# Nanobody mutations against ribosomal protein mL53

The target is mL53 from Mucoromycota, a protein of the large ribosomal subunit: MLKYINKVDIKFAPFSPSAKSSRLFLARIMTDKARLANPNAIINTTVLSDPNEDPVINIIYRDGKKLYLRPGNKNIDEVLYIVNKYLRRLKEEDDFAV

The starting binder is a 124-residue nanobody (VHH): EVQLVESGGGVVQPGRSLRLSCAASGFTFRSYAMHWVRQAPGKGLEWIGNIFDEDTIDYNPSLKSLVTISRDDSTNTLYLQMNSLRAEDTAIYYCAKTKEDYIIEPPDLSDLYWGKGTLVTVSS

Predicted starting complex, target first:
Amino acid sequence: MLKYINKVDIKFAPFSPSAKSSRLFLARIMTDKARLANPNAIINTTVLSDPNEDPVINIIYRDGKKLYLRPGNKNIDEVLYIVNKYLRRLKEEDDFAV
Amino acid sequence: EVQLVESGGGVVQPGRSLRLSCAASGFTFRSYAMHWVRQAPGKGLEWIGNIFDEDTIDYNPSLKSLVTISRDDSTNTLYLQMNSLRAEDTAIYYCAKTKEDYIIEPPDLSDLYWGKGTLVTVSS
């Protein structure tokens, strides 16, 4: 969910078999619903020219913490689990702070 | 089994440079972020920085101008270049590996696999 995310950087070779979860993750965060949750979130993509180069997902959360993730050996559910693991903490802070 | 063996420590004069190495084995080296951490005598642990790949390197802001982290995935080796060394840089220097093949920064230092350390002494 982009509400708790300041920036997403995704690097992948678009036709590499290892890039599937990166493409699916990008598709999930580029929906109209996701973008309305935080229109100010920065989403950058970098197309890798070497298909043997591993994809990378980098995220800066609202509180400034950074996630570095190599999604090439992970399915989309694993990628979402990792990304959302820290968001639960930020959501709890939001609910508590009312 | 994960093994991290630091080398290149020793006694060095102030103002000199030193490059430390960390030989890694027991895991797919290129898949993991690697860290350098140091501990001066009588002090706590100080995170120096990490490297995920050649384009993703983060440093402790207080040390950023003094150190350079690099890695060679073909030889499974992590490097720390230190320049213009001072007496306060005397410490045990540790190589460390993340438990997961992802990392959230700043890291929780208790969530790393640690090497054995190499002592650097900066002395006349």
């Amino acid at each position: 969910m982009l509400k708790y995310i300041n920036k997403v950087d995704i690097k992948f070779a678009p036709f590499s078999p290892s890039a599937k979860s990166s493409r699916l993750f990008l598709a999930r965060i580029m929906t109209d619903k996701a973008r309305l949750a935080n229109p100010n979130a920065i989403i950058n993509t970098t197309v890798l020219s070497d298909p043997n180069e591993d994809p990378v997902i980098n995220i800066i959360y609202r509180d400034g913490k950074k996630l570095y993730l190599r999604p090439g050996n992970k399915n989309i559910d694993e990628v979402l689990y990792i990304v959302n693991k820290y968001l639960r903490r930020l959501k709890e802070e939001d609910d508590f702070a009312v | 089994e994960v093994q991290l063996v630091e080398s290149g420590g020793g006694v060095v004069q102030p103002g000199r440079s030193l490059r430390l190495s960390c030989a890694a084995s027991g895991f797919t080296f290129r898949s993991y972020a690697m860290h350098w951490v140091r501990q001066a005598p009588g002090k706590g642990l100080e995170w120096i920085g990490n490297i995920f790949d050649e384009d993703t390197i983060d440093y402790n802001p207080s040390l950023k101008s003094l150190v350079t982290i690099s890695r060679d995935d073909s030889t499974n080796t992590l490097y720390l270049q230190m320049n213009s060394l001072r007496a306060e840089d005397t410490a045990i220097y540790y190589c460390a590996k993340t438990k997961e093949d992802y990392i959230i920064e700043p890291p929780d230092l208790s969530d790393l696999y640690w090497g054995k350390g190499t002592l650097v002494t900066v002395s006349s």

The site centers on a target strand running from Lys65 through Lys66, Leu67 and Tyr68 to Leu69. Around it lie the target's strand residues Val56 and Tyr61, loop residues Asp54, Arg70, Asn73 and Lys74, and helix residues Ile82, Lys85 and Tyr86. Numbering is sequential along each chain and follows no antibody scheme.

All structures and binding effects here are computed predictions, not experimental measurements. Each mutant is made from, and compared with, the parent sequence, meaning the best design up to that point. Mutations are always in the binder, which begins without a reliably modelled position on the target.

1. Thr56Gln+Tyr102Met lengthens a polar side chain in CDR2 and replaces an aromatic ring in CDR3 with a flexible chain. Neither original residue has contacts that can be assigned. The pair appears detrimental to predicted binding. The mutant has no dependable placement either, so contacts cannot explain the decline.

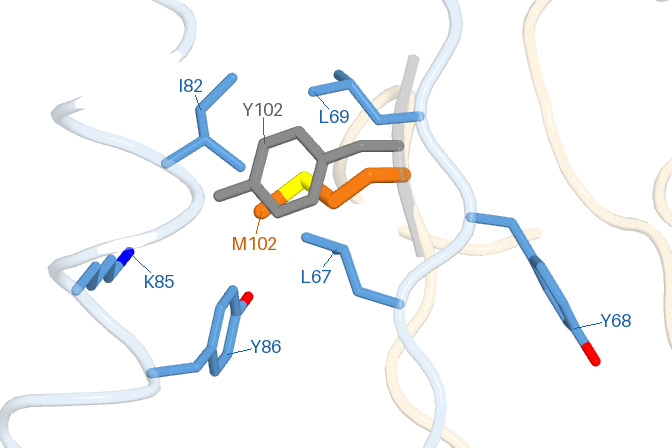
Tyr102Met, with the old side chain in gray, the new one in orange, and target residues including Leu69, Ile82 and Tyr86 in blue. Only one of the repeated predictions is pictured each time, with dashes for its possible hydrogen bonds; the text follows the consensus of the predictions, so the two can differ.

2. Asp53Glu+Pro106Glu extends an acidic side chain in CDR2 and puts another in place of a CDR3 proline, both without defined partners in the parent. Carrying these mutations, the binder is expected to attach less firmly. Its position remains uncertain, leaving no structural explanation, and the starting sequence stays the parent.

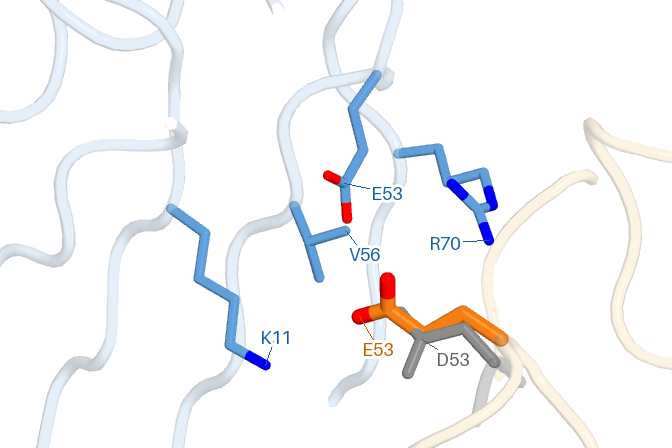
The binder's Asp53Glu, shown with target residues Lys11, Glu53, Val56 and Arg70.

3. Glu105Leu exchanges a CDR3 carboxylate, which has no assignable contacts, for a hydrophobic side chain. Predicted affinity for this variant goes up sharply, and it becomes the parent sequence. The binder now takes a defined position, with Leu105 forming a backbone-to-backbone hydrogen bond with target Lys66 and resting against target Tyr68. Leucine probably suits the aromatic surface better than glutamate, whose charge is costly to remove from water, and so helps CDR3 settle along the target strand.

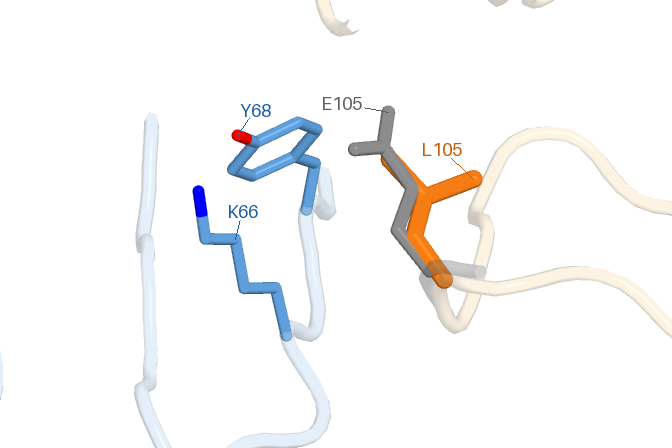
Glu105Leu beside target Lys66 and Tyr68.

4. Ile104Pro alters a CDR3 residue that nestles against target Lys65, Leu67 and Tyr86. The predicted binding verdict is strongly unfavorable. The binder can no longer be placed with confidence. Proline restricts the backbone and has less reach than isoleucine, so it may both distort the loop and leave this largely hydrophobic patch poorly covered.

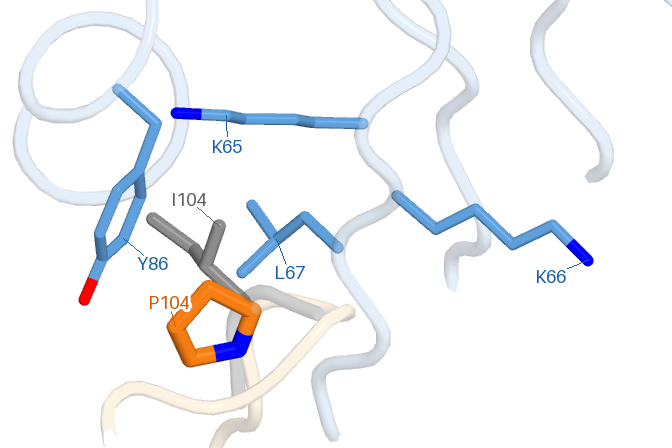
Ile104Pro with target Lys65, Lys66, Leu67 and Tyr86.

5. Phe52Trp enlarges a CDR2 aromatic residue that lies against target Tyr68, Leu69 and Arg70 and has a backbone hydrogen bond to Arg70. Here the mutation lowers modelled binding. Trp52 still touches Tyr68 and Arg70 but loses Leu69 and the hydrogen bond. Binder Asp53 gains a salt bridge to Arg70, while hydrogen bonds from binder Ser31 to Arg70 and binder Tyr102 to target Lys85 disappear. The larger ring seems to fit only by shifting its neighbors.

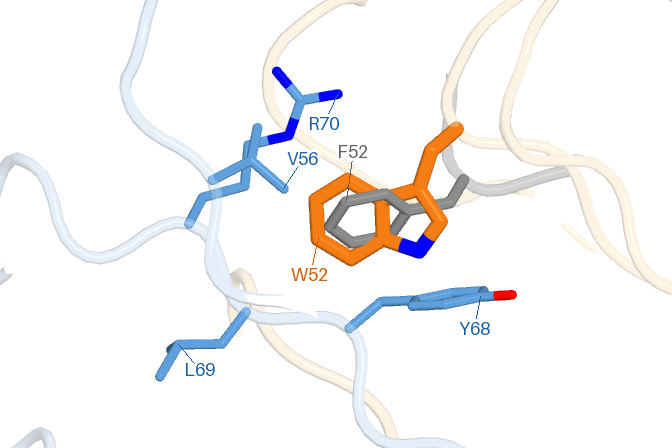
Phe52Trp with target Val56, Tyr68, Leu69 and Arg70.

6. Phe52Glu puts an acid in place of the same ring, which covers target Tyr68, Leu69 and Arg70. The mutation appears highly detrimental to predicted binding, and no reliable complex emerges. Although glutamate could in principle pair with Arg70, it probably cannot replace the nonpolar contact. Together with the tryptophan result, this suggests a preference for a ring of phenylalanine's size.

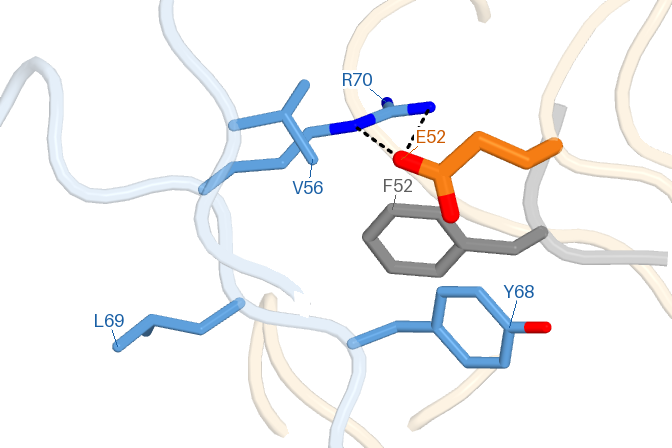
Phe52Glu with target Val56, Tyr68, Leu69 and Arg70.

7. Arg30Lys swaps one positive residue for another in CDR1, where the arginine only grazes target Arg70. Carrying it, the binder is predicted to attach about as firmly, and the parent is retained. Lys30 makes a backbone hydrogen bond to Arg70. A substitution that preserves charge at the rim of the interface plausibly changes too little to matter.

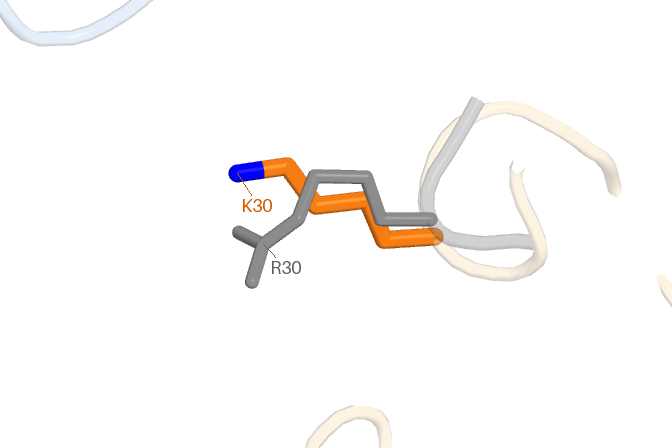
Arg30Lys, with no target residue near enough to be drawn.

8. Leu105Pro replaces the CDR3 leucine that pairs with the backbone of target Lys66 and leans on target Tyr68. Predicted affinity goes down steeply. Pro105 instead touches target Tyr61, Lys65, Lys66, Leu67 and Tyr86. Binder Arg30 gains a salt bridge to target Asp54, and binder Ser31 loses its bond to target Arg70. Proline has no amide hydrogen to donate, which likely breaks the strand pairing and shifts the loop, a loss that the new contacts do not repay.

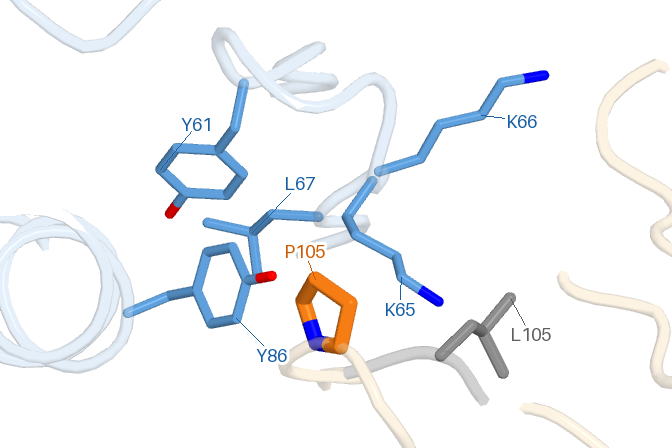
Leu105Pro, with the old binder laid onto the new pose, near target Tyr61, Lys65, Lys66, Leu67 and Tyr86.

9. Leu105Ile+Pro106Thr changes the leucine that engages target Lys66 and Tyr68, along with the adjacent proline, which brushes target Lys65. For this pair, the computed verdict is strongly unfavorable. The binder loses its defined position. Isoleucine branches closer to the backbone and may fit Tyr68 poorly, or the loop may need proline's rigidity; the two effects cannot be separated here.

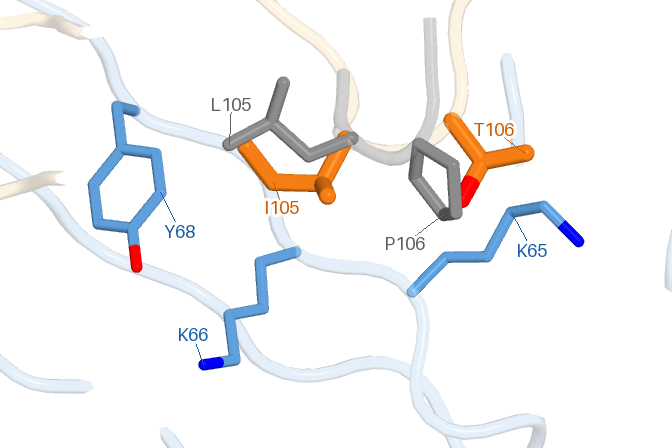
Leu105Ile+Pro106Thr with target Lys65, Lys66 and Tyr68.

10. Asp55Glu+Leu105Glu lengthens a CDR2 residue with no consistent target contact and returns glutamate to the position that meets target Lys66 and Tyr68. Here the mutations greatly lower predicted binding, and the placement becomes uncertain. Position 105 is the likely cause, since the starting sequence behaves similarly with glutamate there and Asp55 intact.

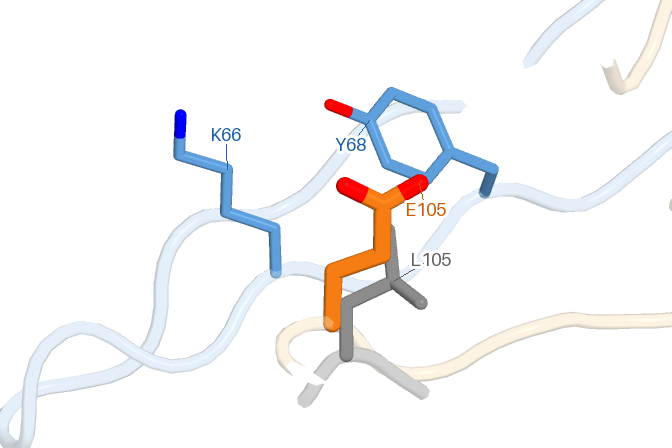
Leu105Glu beside target Lys66 and Tyr68.

11. Thr56Val+Ile103Lys changes a CDR2 and a CDR3 residue that both touch target Tyr68, with Ile103 also hydrogen bonded to it backbone to backbone. The pair appears essentially inconsequential for predicted binding and is not carried forward. Both new residues keep those contacts. Binder Asp53 gains a salt bridge to target Arg70, and binder Tyr102 gains packing and a hydrogen bond with target Tyr86. Meanwhile, binder Ser31 and Phe52 lose their bonds to Arg70, and Phe52 leaves target Leu69. These shifts may cancel, and position 103 may accept lysine because its hydrogen bond uses the main chain.

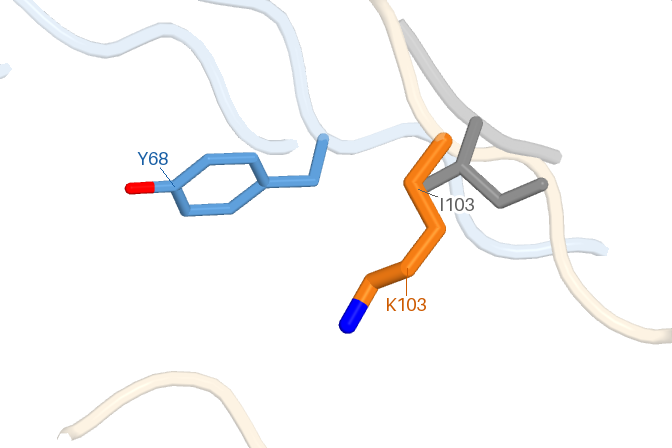
Ile103Lys beside target Tyr68.

12. Arg30Glu+Asp101Gln reverses the charge of the CDR1 residue that skims target Arg70 and neutralizes a CDR3 aspartate that forms a salt bridge with target Lys74. With both, the binder is expected to attach less firmly. Glu30 still makes only glancing contact, while Gln101 trades the salt bridge for a hydrogen bond to target Asn73. The lost charge pair is a plausible cause, though the reversal at position 30 may contribute.

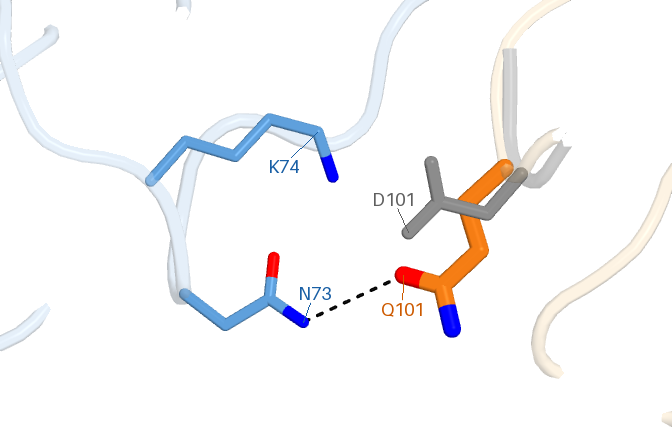
Asp101Gln with target Asn73 and Lys74.

13. Asp58Gln+Leu105Asp alters two residues that share target partners. Asp58 in CDR2 forms a salt bridge with Lys66 and both touches and hydrogen bonds to Tyr68, while Leu105 meets the Lys66 backbone and Tyr68. Predicted affinity for this variant falls a long way, and no trustworthy placement remains. Aspartate at 105 probably shares glutamate's difficulty, but the loss of charge at 58 could add to it.

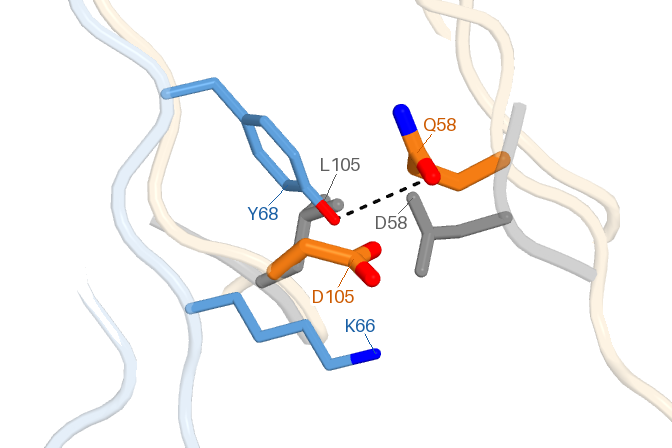
Asp58Gln+Leu105Asp with target Lys66 and Tyr68.

14. Asp58Ser, on its own, shortens the CDR2 residue that links target Lys66 and Tyr68. The modelled binding verdict is unfavorable. Ser58 scarcely reaches Tyr68, and both the salt bridge and the hydrogen bond are gone. Aspartate seems to supply the charge and length needed to serve both partners at once.

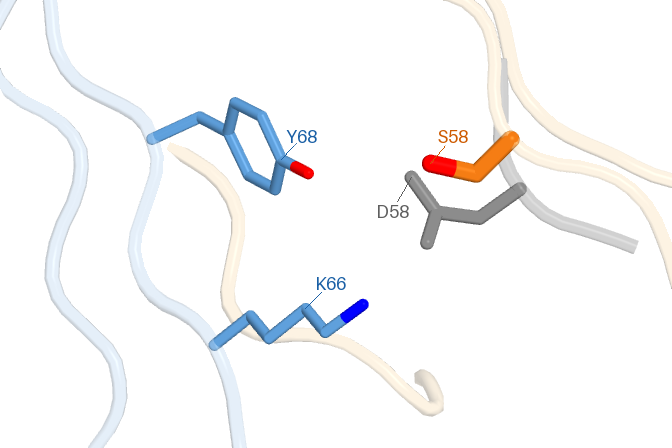
Asp58Ser with target Lys66 and Tyr68.

15. Pro106Arg puts a long, positive side chain in place of the CDR3 proline that lightly touches target Lys65. Here the mutation lowers predicted binding severely, leaving the binder without a settled position. So slight a contact does not explain the drop. Proline may hold the loop in shape, which would also fit the mutant containing Pro106Thr, and arginine may additionally be repelled by the target's lysines.

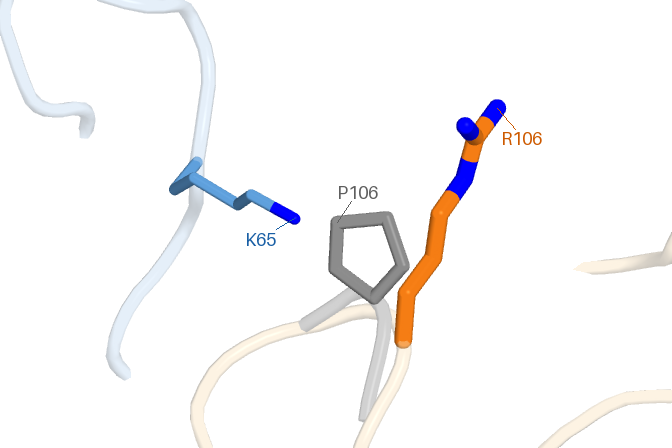
Pro106Arg beside target Lys65.

16. Ser31Asn+Ile104Leu changes a CDR1 residue with a backbone hydrogen bond to target Arg70 and the CDR3 residue that sits against target Lys65, Leu67 and Tyr86. The pair appears beneficial to predicted binding, and this mutant becomes the parent sequence. Asn31 keeps the hydrogen bond, while Leu104 keeps its neighbors and also reaches target Tyr61. Leucine's shape may fill the patch more fully, although neither mutation is tested alone.

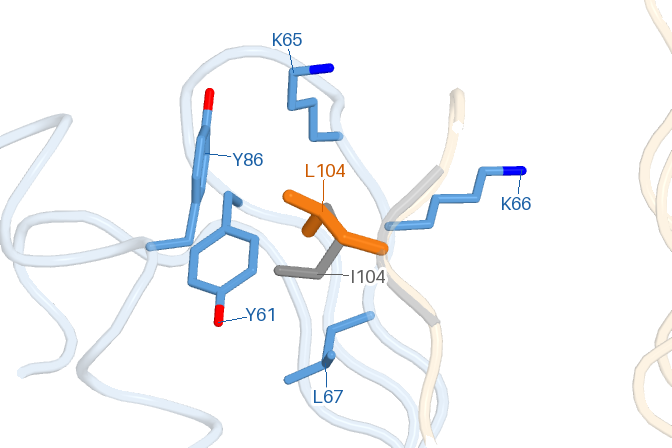
Ile104Leu with target Tyr61, Lys65, Lys66, Leu67 and Tyr86.

17. Ile103Val trims a carbon from the CDR3 residue that lies against target Tyr68 and pairs with its backbone. Predicted affinity goes up, and the mutation is kept. Val103 preserves both interactions, and binder Pro106 gains a backbone hydrogen bond to target Lys65. Binder Arg30 loses a backbone bond to target Arg70, and binder Phe52 loses contact with target Val56. The smaller side chain may let CDR3 seat differently, but the contacts do not clearly explain the gain.

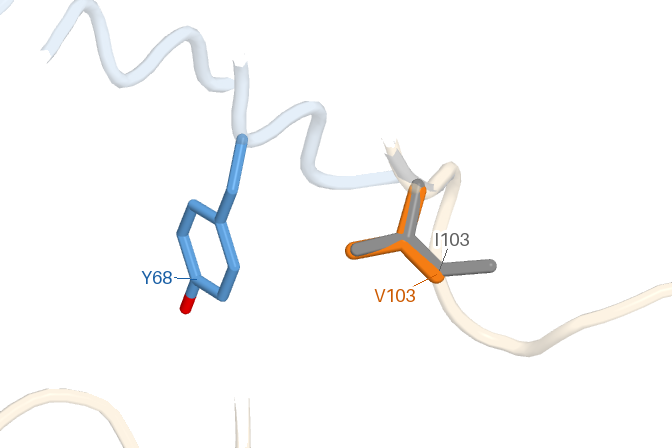
Ile103Val beside target Tyr68.

The best design carries Ser31Asn+Ile103Val+Ile104Leu+Glu105Leu and is predicted to bind far better than the start, with a confidently modelled interface: EVQLVESGGGVVQPGRSLRLSCAASGFTFRNYAMHWVRQAPGKGLEWIGNIFDEDTIDYNPSLKSLVTISRDDSTNTLYLQMNSLRAEDTAIYYCAKTKEDYVLLPPDLSDLYWGKGTLVTVSS

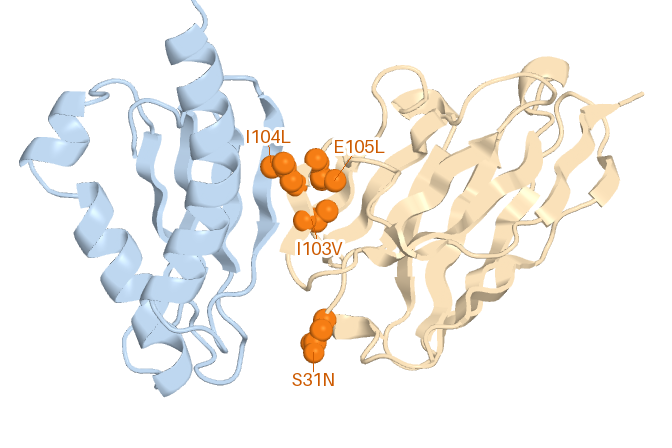
The final complex, with the target in pale blue, the binder in pale orange, and side chains that differ from the start as orange spheres.

The predictions favor a binder whose CDR3 runs along the target strand, with binder positions 103 and 105 pairing with the backbones of target Tyr68 and Lys66. Leucine at 105, lying against Tyr68, gives the clearest gain. Position 104 favors an aliphatic side chain for the patch formed by target Tyr61, Lys65, Leu67 and Tyr86, with leucine in the best design. Position 103 seems more tolerant, though valine does best, and proline is preferred at 106.

Around this core, the predictions favor binder Phe52 over target Tyr68, Leu69 and Arg70, and binder Asp58 between target Lys66 and Tyr68. The best design also keeps Asp101 paired with target Lys74 and Tyr102 against target Leu69 and Ile82, though these are changed only in double mutants. The changes to avoid, as modelled, are proline at 104 or 105, an acid at 52 or 105, a bulkier ring at 52, loss of the carboxylate at 58, and replacement of Pro106.